Designing a minibinder against a Pseudomonas inhibitor of cysteine peptidase

The target is an inhibitor of cysteine peptidase from an unclassified Pseudomonas, possibly one domain of it: MNTLLSRCGLGLGIVALAACTGHGPGPQRTVSLSKQSQCPLPLVVGQHVDLKLPSLPTSGFRWKVVDAAPGVLQSLGPEVYTDPEDAGLVGGNGQSLWRFKAIAAGQAHLKLVSQQPWAPEVKPVDTFDCAVVVK

The starting binder is a helical protein of 80 residues: DELDRRVRQLLGNMEKMGEYLKRLRRRMRREGAGDAEFRRAVEDMRRHVRIAISPRIIRRFRRLGLYRRFQRLLRRLRAQ

The predicted pose of the binder on its target:
Amino acid sequence: MNTLLSRCGLGLGIVALAACTGHGPGPQRTVSLSKQSQCPLPLVVGQHVDLKLPSLPTSGFRWKVVDAAPGVLQSLGPEVYTDPEDAGLVGGNGQSLWRFKAIAAGQAHLKLVSQQPWAPEVKPVDTFDCAVVVK
Amino acid sequence: DELDRRVRQLLGNMEKMGEYLKRLRRRMRREGAGDAEFRRAVEDMRRHVRIAISPRIIRRFRRLGLYRRFQRLLRRLRAQ
């Protein structure tokens, strides 16, 4: 009986920890913002932000930008509204969209309030206040 | 239905806009103030109404017999 116990020196090469680093790819070009829970919002200079909020202007309420993170964000155009008649996508409300670009490192606030234009003294019925942190 | 409610809400809102603008104008005249605040309010209200109007809304105003009332309120807002 030939027992071939070859003493191969098992150089137990420590199989490299293939640390699958859970690093995602670099920052997305456009960040979708729709919820207060996403704030503070980290950004990198050059990124775009799409802010989407539920909106129904016939109700008398409309989102008004009261702080646009000046010097940190730049508006890329006016508010764009989509009517709820496209109901296959949204039950009952339309949507307003604002687009911004992060133009400088820093920290500032993007703040909107929902109110009726004939009642500016009345407490807004809703507020969206997002600290943006641009690096 | 939902569209009928939206149409009636828009009319009521336009009436409230007109009432607010009258109060604001009276205050400004009493105080001798410039009209920058008034002009901003008018611009904001015109934009609000413009965004709220759609072909579906206009057709429903006609169907409910409310189109002449809507036109009068819109003319008042535009004449500011």

The site on the target includes a stretch from Leu56 to Arg62, an acidic patch at Asp83 and Glu85, and a nonpolar cluster of Pro117, Trp118 and Pro120. The binder's first helix runs past the target's Thr58 and Trp118, its second covers Pro57 and Arg62, and its third reaches Glu85. Structures and outcomes here are computed, not measured, with every effect resting on a model's assessment of the predicted interface. Each variant replaces binder residues in the incumbent, the best design so far, and is compared with it.

We begin in the first helix with arginine 6 to glutamate, and the variant ranks better. Glu6 keeps the arginine's packing on the target's Leu56 and Thr58 and its hydrogen bond to Thr58, but gives up a salt bridge to Asp83. The binder's Ser54 and Arg56 now settle against Asp83, and Arg56 loses its bridge to Glu85. Removing a competitor for Asp83 may be what helps. This becomes the incumbent.

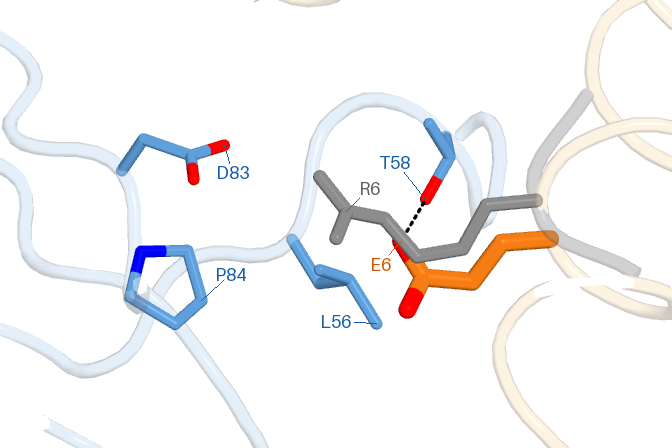
Arginine 6 to glutamate near the target's Leu56, Thr58, Asp83 and Pro84, with the old side chain gray, the new one orange and target residues blue. Here and below, any dashes link polar atoms that lie close in one sampled model; the text counts only contacts that most of the models share.

In the second helix, isoleucine 51 to glutamine leaves the ranking about the same. Both side chains pack on the target's Pro57 and Tyr81, and glutamine adds a hydrogen bond to Glu79. That bond may only repay the cost of taking an amide out of water. The incumbent stays.

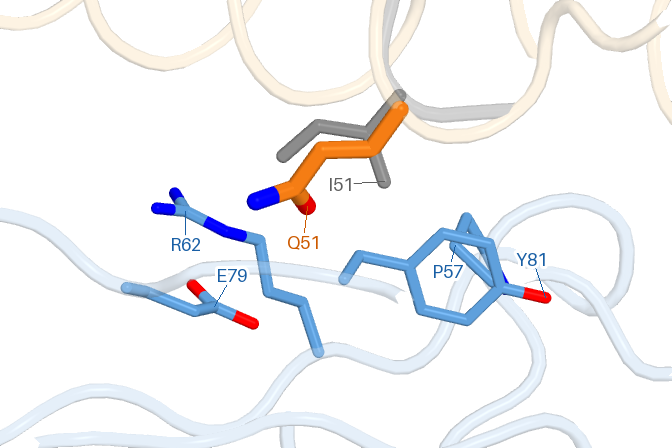
Isoleucine 51 to glutamine, with the target's Pro57, Arg62, Glu79 and Tyr81.

With isoleucine 51 to arginine, predicted affinity decreases sharply. The model can no longer place the binder reliably, so we have no new contacts to read. A long, positive side chain plausibly fits badly so near the target's own Arg62.

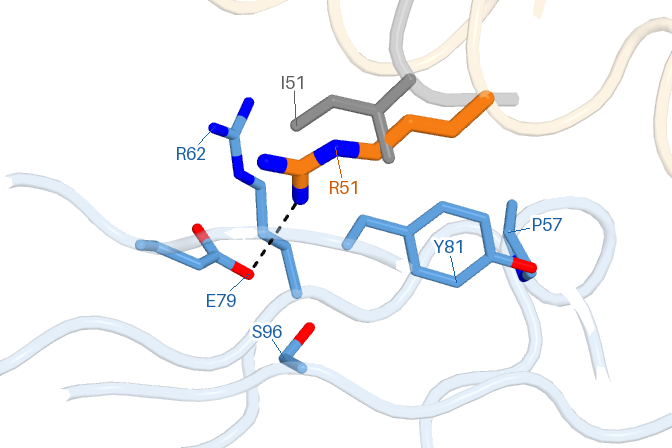
Isoleucine 51 to arginine, with the target's Pro57, Arg62, Glu79, Tyr81 and Ser96.

Next we combine asparagine 13 to arginine, methionine 17 to glutamine, proline 55 to phenylalanine and arginine 56 to lysine. The variant ranks far worse and has no dependable pose. In the incumbent, Asn13 hydrogen bonds to the backbone of the target's Thr58 and joins Met17 against Trp118, while Arg56 bridges to Asp83 and Pro55 only grazes Glu85. Any of these replacements could be responsible.

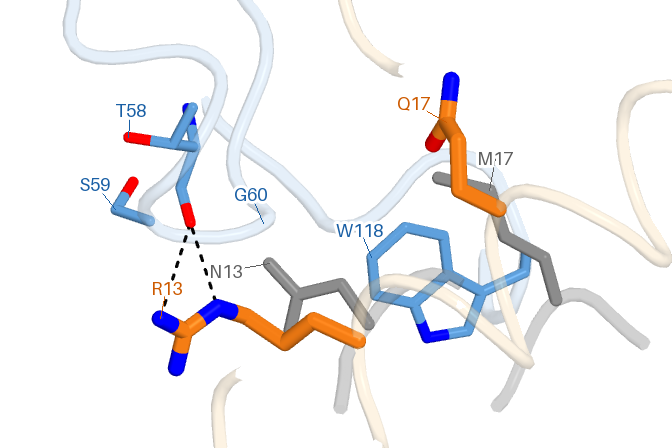
Asparagine 13 to arginine and methionine 17 to glutamine, with the target's Thr58, Ser59, Gly60 and Trp118.

Take glutamate 6 to glutamine, lysine 16 to phenylalanine, isoleucine 51 to tyrosine and arginine 59 to tyrosine. This variant is predicted to bind far worse. Tyr51 gains hydrogen bonds to the target's Ser55, Glu79 and Ser96, but Gln6 trades its bond with Thr58 for one to the Gly92 backbone. Phe16 hardly reaches Trp118, where lysine packed, and Tyr59 loses the salt bridge to Glu85. New hydrogen bonds at one position do not guarantee a better interface.

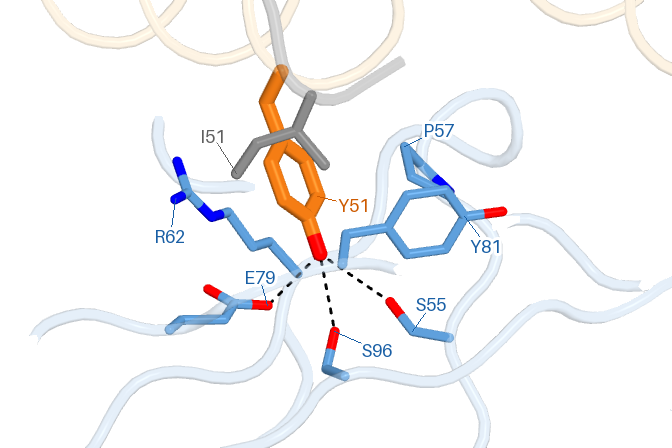
Isoleucine 51 to tyrosine, with the target's Ser55, Pro57, Arg62, Glu79, Tyr81 and Ser96.

Leucine 10 to isoleucine, lysine 16 to glutamate, arginine 23 to methionine and serine 54 to isoleucine together rank far worse, leaving the binder's placement uncertain. Isoleucine cannot make the side-chain hydrogen bond that Ser54 offers the target's Asp83, and glutamate may lie less comfortably than lysine on Trp118. Leu10's contact with Thr58 is also at stake, so the cause is unresolved.

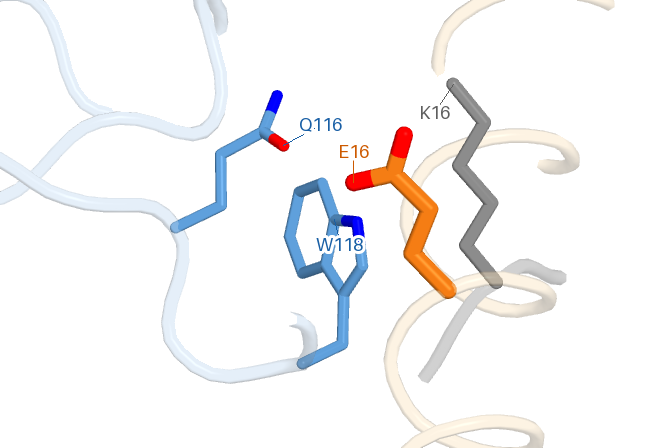
Lysine 16 to glutamate, with the variant laid onto the earlier design's pose beside the target's Gln116 and Trp118.

On its own, serine 54 to glutamine brings a large decrease in predicted affinity. This serine sits in the loop between the second and third helices, hydrogen bonded to the target's Asp83. Glutamine merely brushes Ala87, the binder shifts, and its Glu6 loses hold of the target's Leu56 and Thr58. The loop apparently needs a short polar side chain to sit close to Asp83.

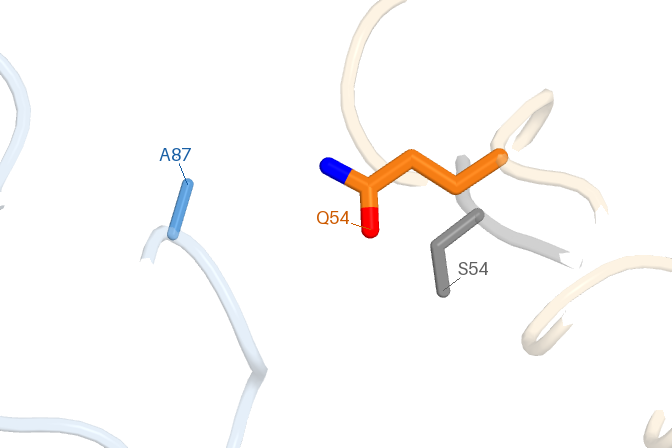
Serine 54 to glutamine near the target's Ala87, with the old binder laid onto the new pose.

Now consider methionine 45 to leucine, arginine 47 to aspartate, isoleucine 51 to glutamine and arginine 69 to glutamate. The variant ranks better. Arg47 stood close to the target's Arg62, positive against positive, whereas Asp47 forms a salt bridge with it as the binder's Asp44 gives one up. Leu45 keeps the target's Pro117 but loses Trp118, Gln51 again bonds to Glu79, and position 69 has no lasting contact either way.

Turning repulsion into attraction is an appealing explanation, particularly as Gln51 made little difference alone, but no variant isolates it. All four replacements join Glu6 in the new incumbent.

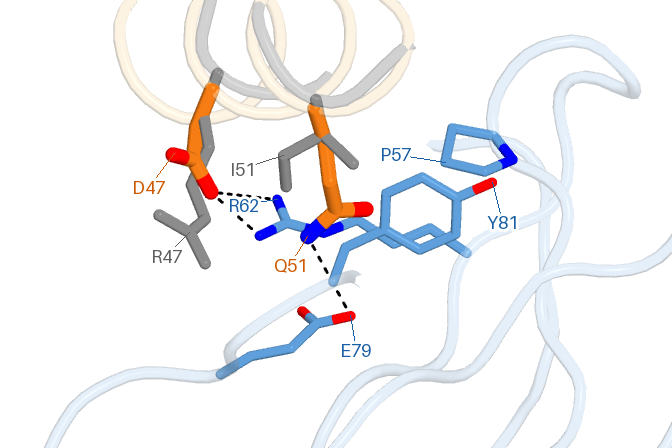
Isoleucine 51 to glutamine and arginine 47 to aspartate, with the target's Pro57, Arg62, Glu79 and Tyr81.

Glutamine 71 to glutamate, in the fourth helix, leaves predicted affinity essentially unchanged. Neither side chain makes steady contact with the target, so the added charge presumably has little to act on. We keep Gln71.

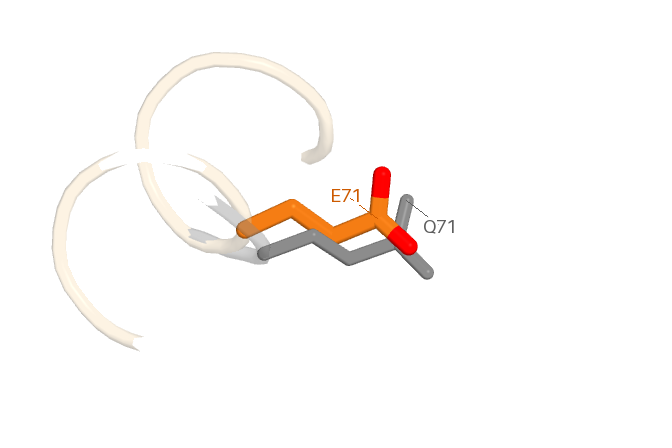
Glutamine 71 to glutamate, with no target residue close enough to be drawn.

The next variant carries glutamate 6 to aspartate, tyrosine 20 to alanine, isoleucine 57 to glutamate and arginine 59 to glutamine. It ranks far worse, and no trustworthy pose emerges. Alanine removes the ring that lay on the target's Trp118 and Pro120, and glutamine cannot keep the salt bridge to Glu85. The other two replacements alter residues that packed on Thr58, so the blame cannot be assigned.

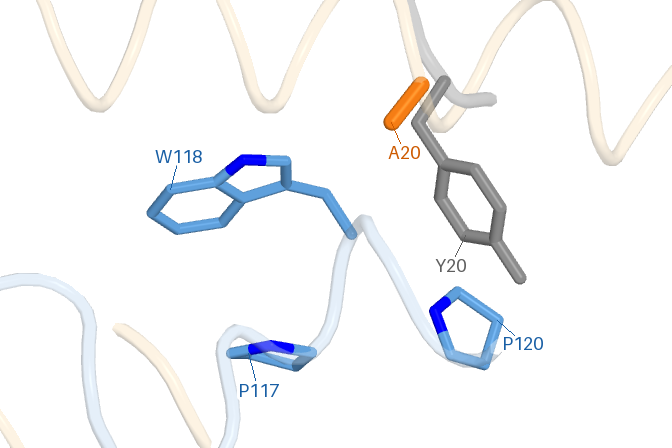
Tyrosine 20 to alanine, with the variant laid onto the earlier design's pose beside the target's Pro117, Trp118 and Pro120.

With asparagine 13 to histidine, lysine 16 to methionine, leucine 45 to phenylalanine and isoleucine 57 to phenylalanine, the binder is predicted to bind far worse. Its position is again uncertain. The original residues rest on the target's Thr58, Pro117 and Trp118, and three new rings may be more than those surfaces can accommodate.

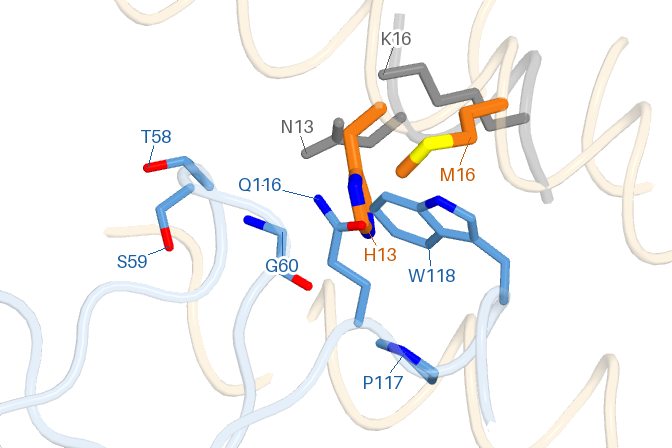
Asparagine 13 to histidine and lysine 16 to methionine, with the variant laid onto the earlier design's pose beside the target's Thr58, Ser59, Gly60 and Gln116 to Trp118.

Glutamate 6 to histidine, leucine 10 to isoleucine, tyrosine 20 to histidine and isoleucine 57 to valine make a variant that ranks far worse. Ile10 and His20 retain their packing, and His20 adds a hydrogen bond to the backbone of the target's Trp118. But His6 loses Leu56 and the bond to Thr58, and the shorter Val57 no longer reaches Thr58. The binder's Ser54 and Arg56 also stop packing on Asp83, suggesting that this whole end loosens.

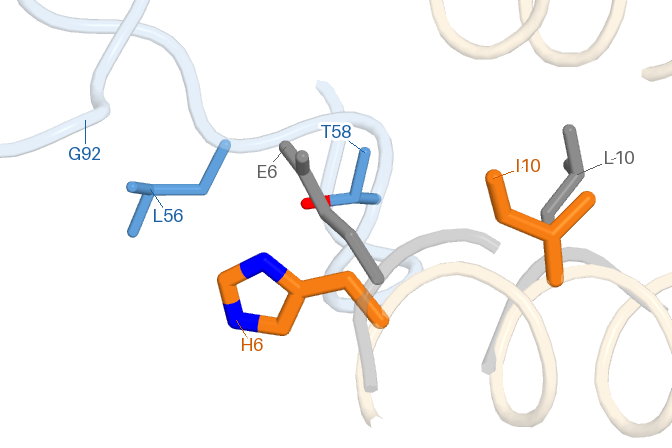
Glutamate 6 to histidine and leucine 10 to isoleucine, with the target's Leu56, Thr58 and Gly92.

We turn to aspartate 44 to glutamate, glutamine 51 to valine, alanine 52 to isoleucine and arginine 56 to methionine. Predicted affinity decreases greatly. Glu44 finds a salt bridge with the target's Lys64, but Val51 cannot bond to Glu79, and Met56 abandons the contacts from Asp83 to Glu85. Ile52 still packs on the target's Pro57 and Thr58, though the binder's Glu6 and Leu10 no longer pack on Thr58. Lost charge pairing and added bulk could both contribute.

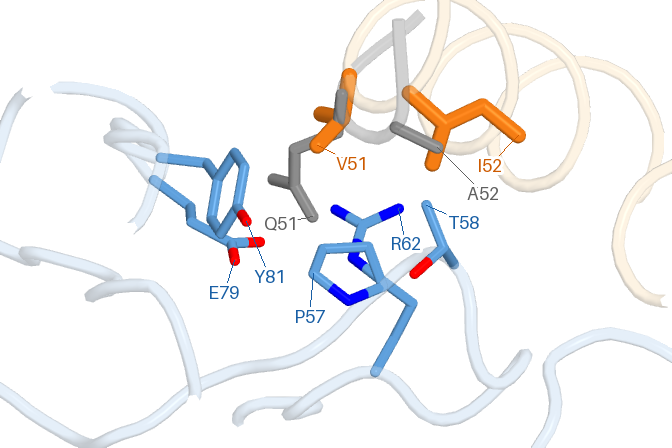
Glutamine 51 to valine and alanine 52 to isoleucine, with the target's Pro57, Thr58, Arg62, Glu79 and Tyr81.

Alanine 52 to tyrosine, alone, ranks far worse. Alanine fits against the target's Pro57 and Thr58, while tyrosine keeps Pro57 and bonds to its backbone but loses Thr58. The binder's Glu6 also loses the target's Leu56, and its Ser54 loses the bond to Asp83. The large ring probably acts as a wedge where a methyl group allowed close approach.

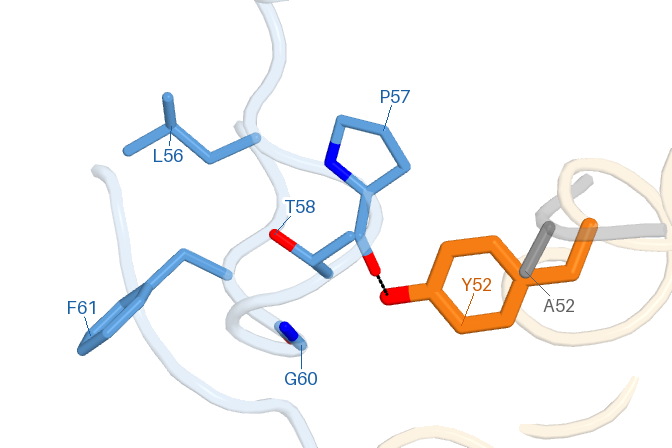
Alanine 52 to tyrosine, with the target's Leu56, Pro57, Thr58, Gly60 and Phe61.

Glutamate 6 to aspartate, this time by itself, is predicted to bind worse. Aspartate has the same charge but is one methylene shorter. It still touches the target's Thr58, yet loses the hydrogen bond and the packing on Leu56, and the binder's Ala52 and Ile57 come away from Thr58. Charge alone seems insufficient here without reach.

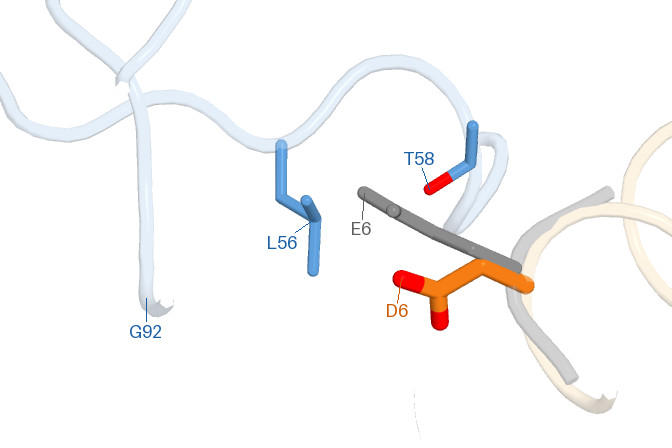
Glutamate 6 to aspartate, with the target's Leu56, Thr58 and Gly92.

When we combine glutamate 6 to alanine, methionine 17 to isoleucine, serine 54 to arginine and isoleucine 57 to valine, the variant ranks far worse. The binder moves, with Ala6 and Val57 leaving the target's Thr58 for Leu89. Ile17 stays on Trp118, but Arg54 scarcely meets Asp83 despite its complementary charge. The shift recalls glutamine at position 54, although other replacements may share in it.

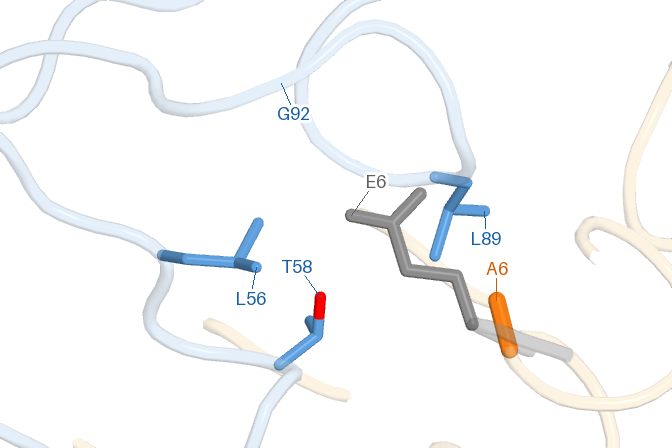
Glutamate 6 to alanine, with the target's Leu56, Thr58, Leu89 and Gly92.

Glutamate 6 to aspartate returns with aspartate 47 to asparagine, alanine 52 to histidine and arginine 56 to lysine, and predicted affinity decreases steeply. Asp6 again falls short of the target's Leu56, and neutral Asn47 loses the bridge to Arg62. His52, like tyrosine, bonds to the backbone of the target's Pro57 and loses Thr58. Lys56 pairs with Glu85 but gives up Asp83 and Pro84. The drop exceeds that from Asp6 alone, so the others probably add to it.

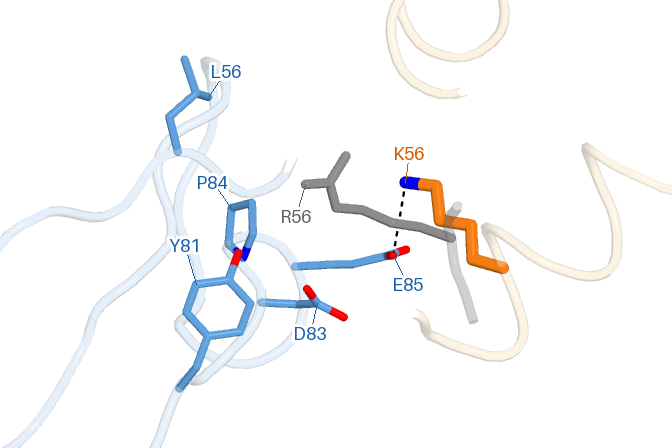
Arginine 56 to lysine, with the target's Leu56, Tyr81, Asp83, Pro84 and Glu85.

Aspartate 44 to arginine ranks worse. Both side chains only skim the target's Arg62, the arginine also brushes Pro117, and the binder's Ala52 loses Thr58. These contacts explain little, though a positive charge near Arg62 may be unfavorable even without close contact.

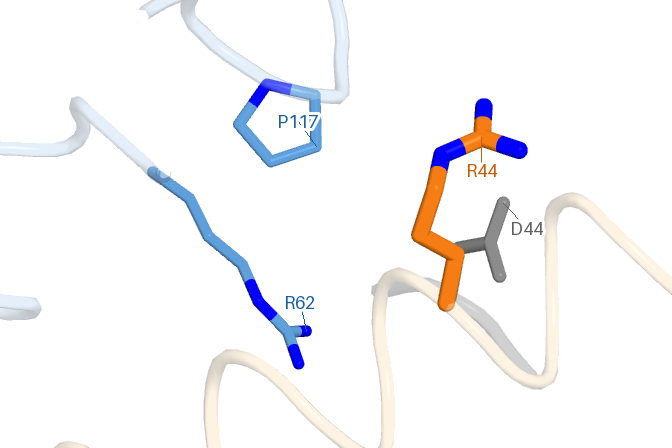
Aspartate 44 to arginine, with the target's Arg62 and Pro117.

With glutamate 6 to asparagine, alanine 52 to methionine, serine 54 to lysine and arginine 59 to asparagine, the variant is predicted to bind far worse. Asn6 keeps only its packing on the target's Thr58, Lys54 leaves Asp83, and Asn59 loses the bridge to Glu85. Met52 retains alanine's contacts, but the binder's Gln51 no longer packs on the target's Pro57. Several supports go at once, and their effects cannot be separated.

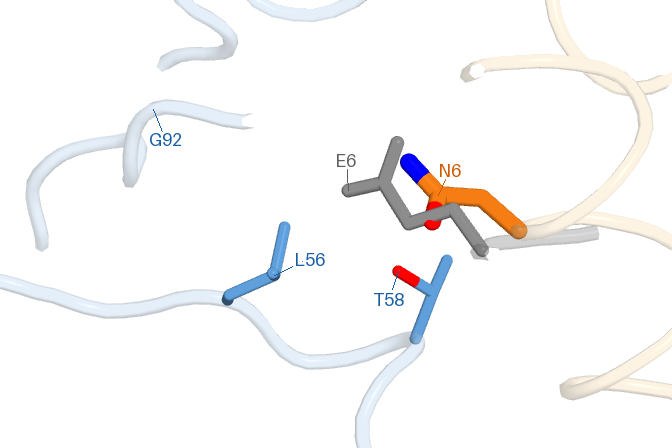
Glutamate 6 to asparagine, with the target's Leu56, Thr58 and Gly92.

The best design overall is therefore the incumbent carrying Glu6, Leu45, Asp47, Gln51 and Glu69. It ranks far better than the start, and its predicted interface is confident.

Its sequence is: DELDREVRQLLGNMEKMGEYLKRLRRRMRREGAGDAEFRRAVEDLRDHVRQAISPRIIRRFRRLGLYREFQRLLRRLRAQ

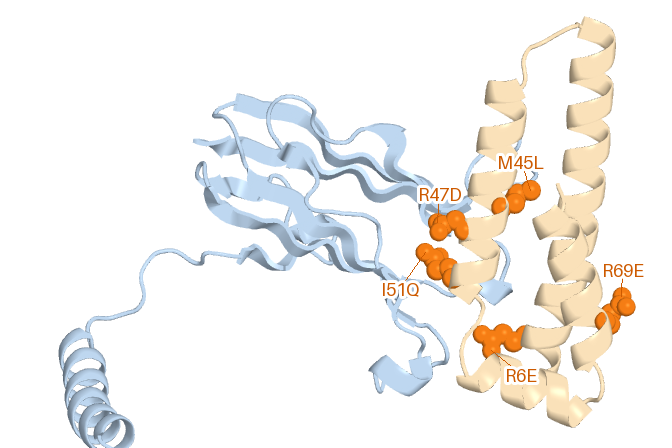
The whole final complex, with the target pale blue, the binder pale orange and side chains that differ from the start as orange spheres.

So what does this target want? The predictions favor a close fit around its Leu56, Pro57 and Thr58. On the binder, that means glutamate at 6, long enough to pack and hydrogen bond, a small alanine at 52, and isoleucine or glutamine at 51. Leu10, Asn13 and Ile57 support this fit, as does His48, which bonds to the target's Pro57 backbone and is never varied.

At the target's acidic patch, the predictions favor a short serine at binder position 54, with arginines at 56 and 59. Facing the target's Arg62, they favor aspartate at 47. Against its Pro117, Trp118 and Pro120, they favor the nonpolar and aromatic surfaces of the binder's Lys16, Met17, Tyr20 and Leu45. Apart from Ser54, these choices rest on combined replacements and are less certain.

The predictions argue against shortening binder residue 6, placing bulk at 52, lengthening 54, or putting arginine at 44 or 51 near the target's Arg62. Throughout, they favor keeping the surrounding contacts intact over gaining a hydrogen bond or salt bridge at their expense.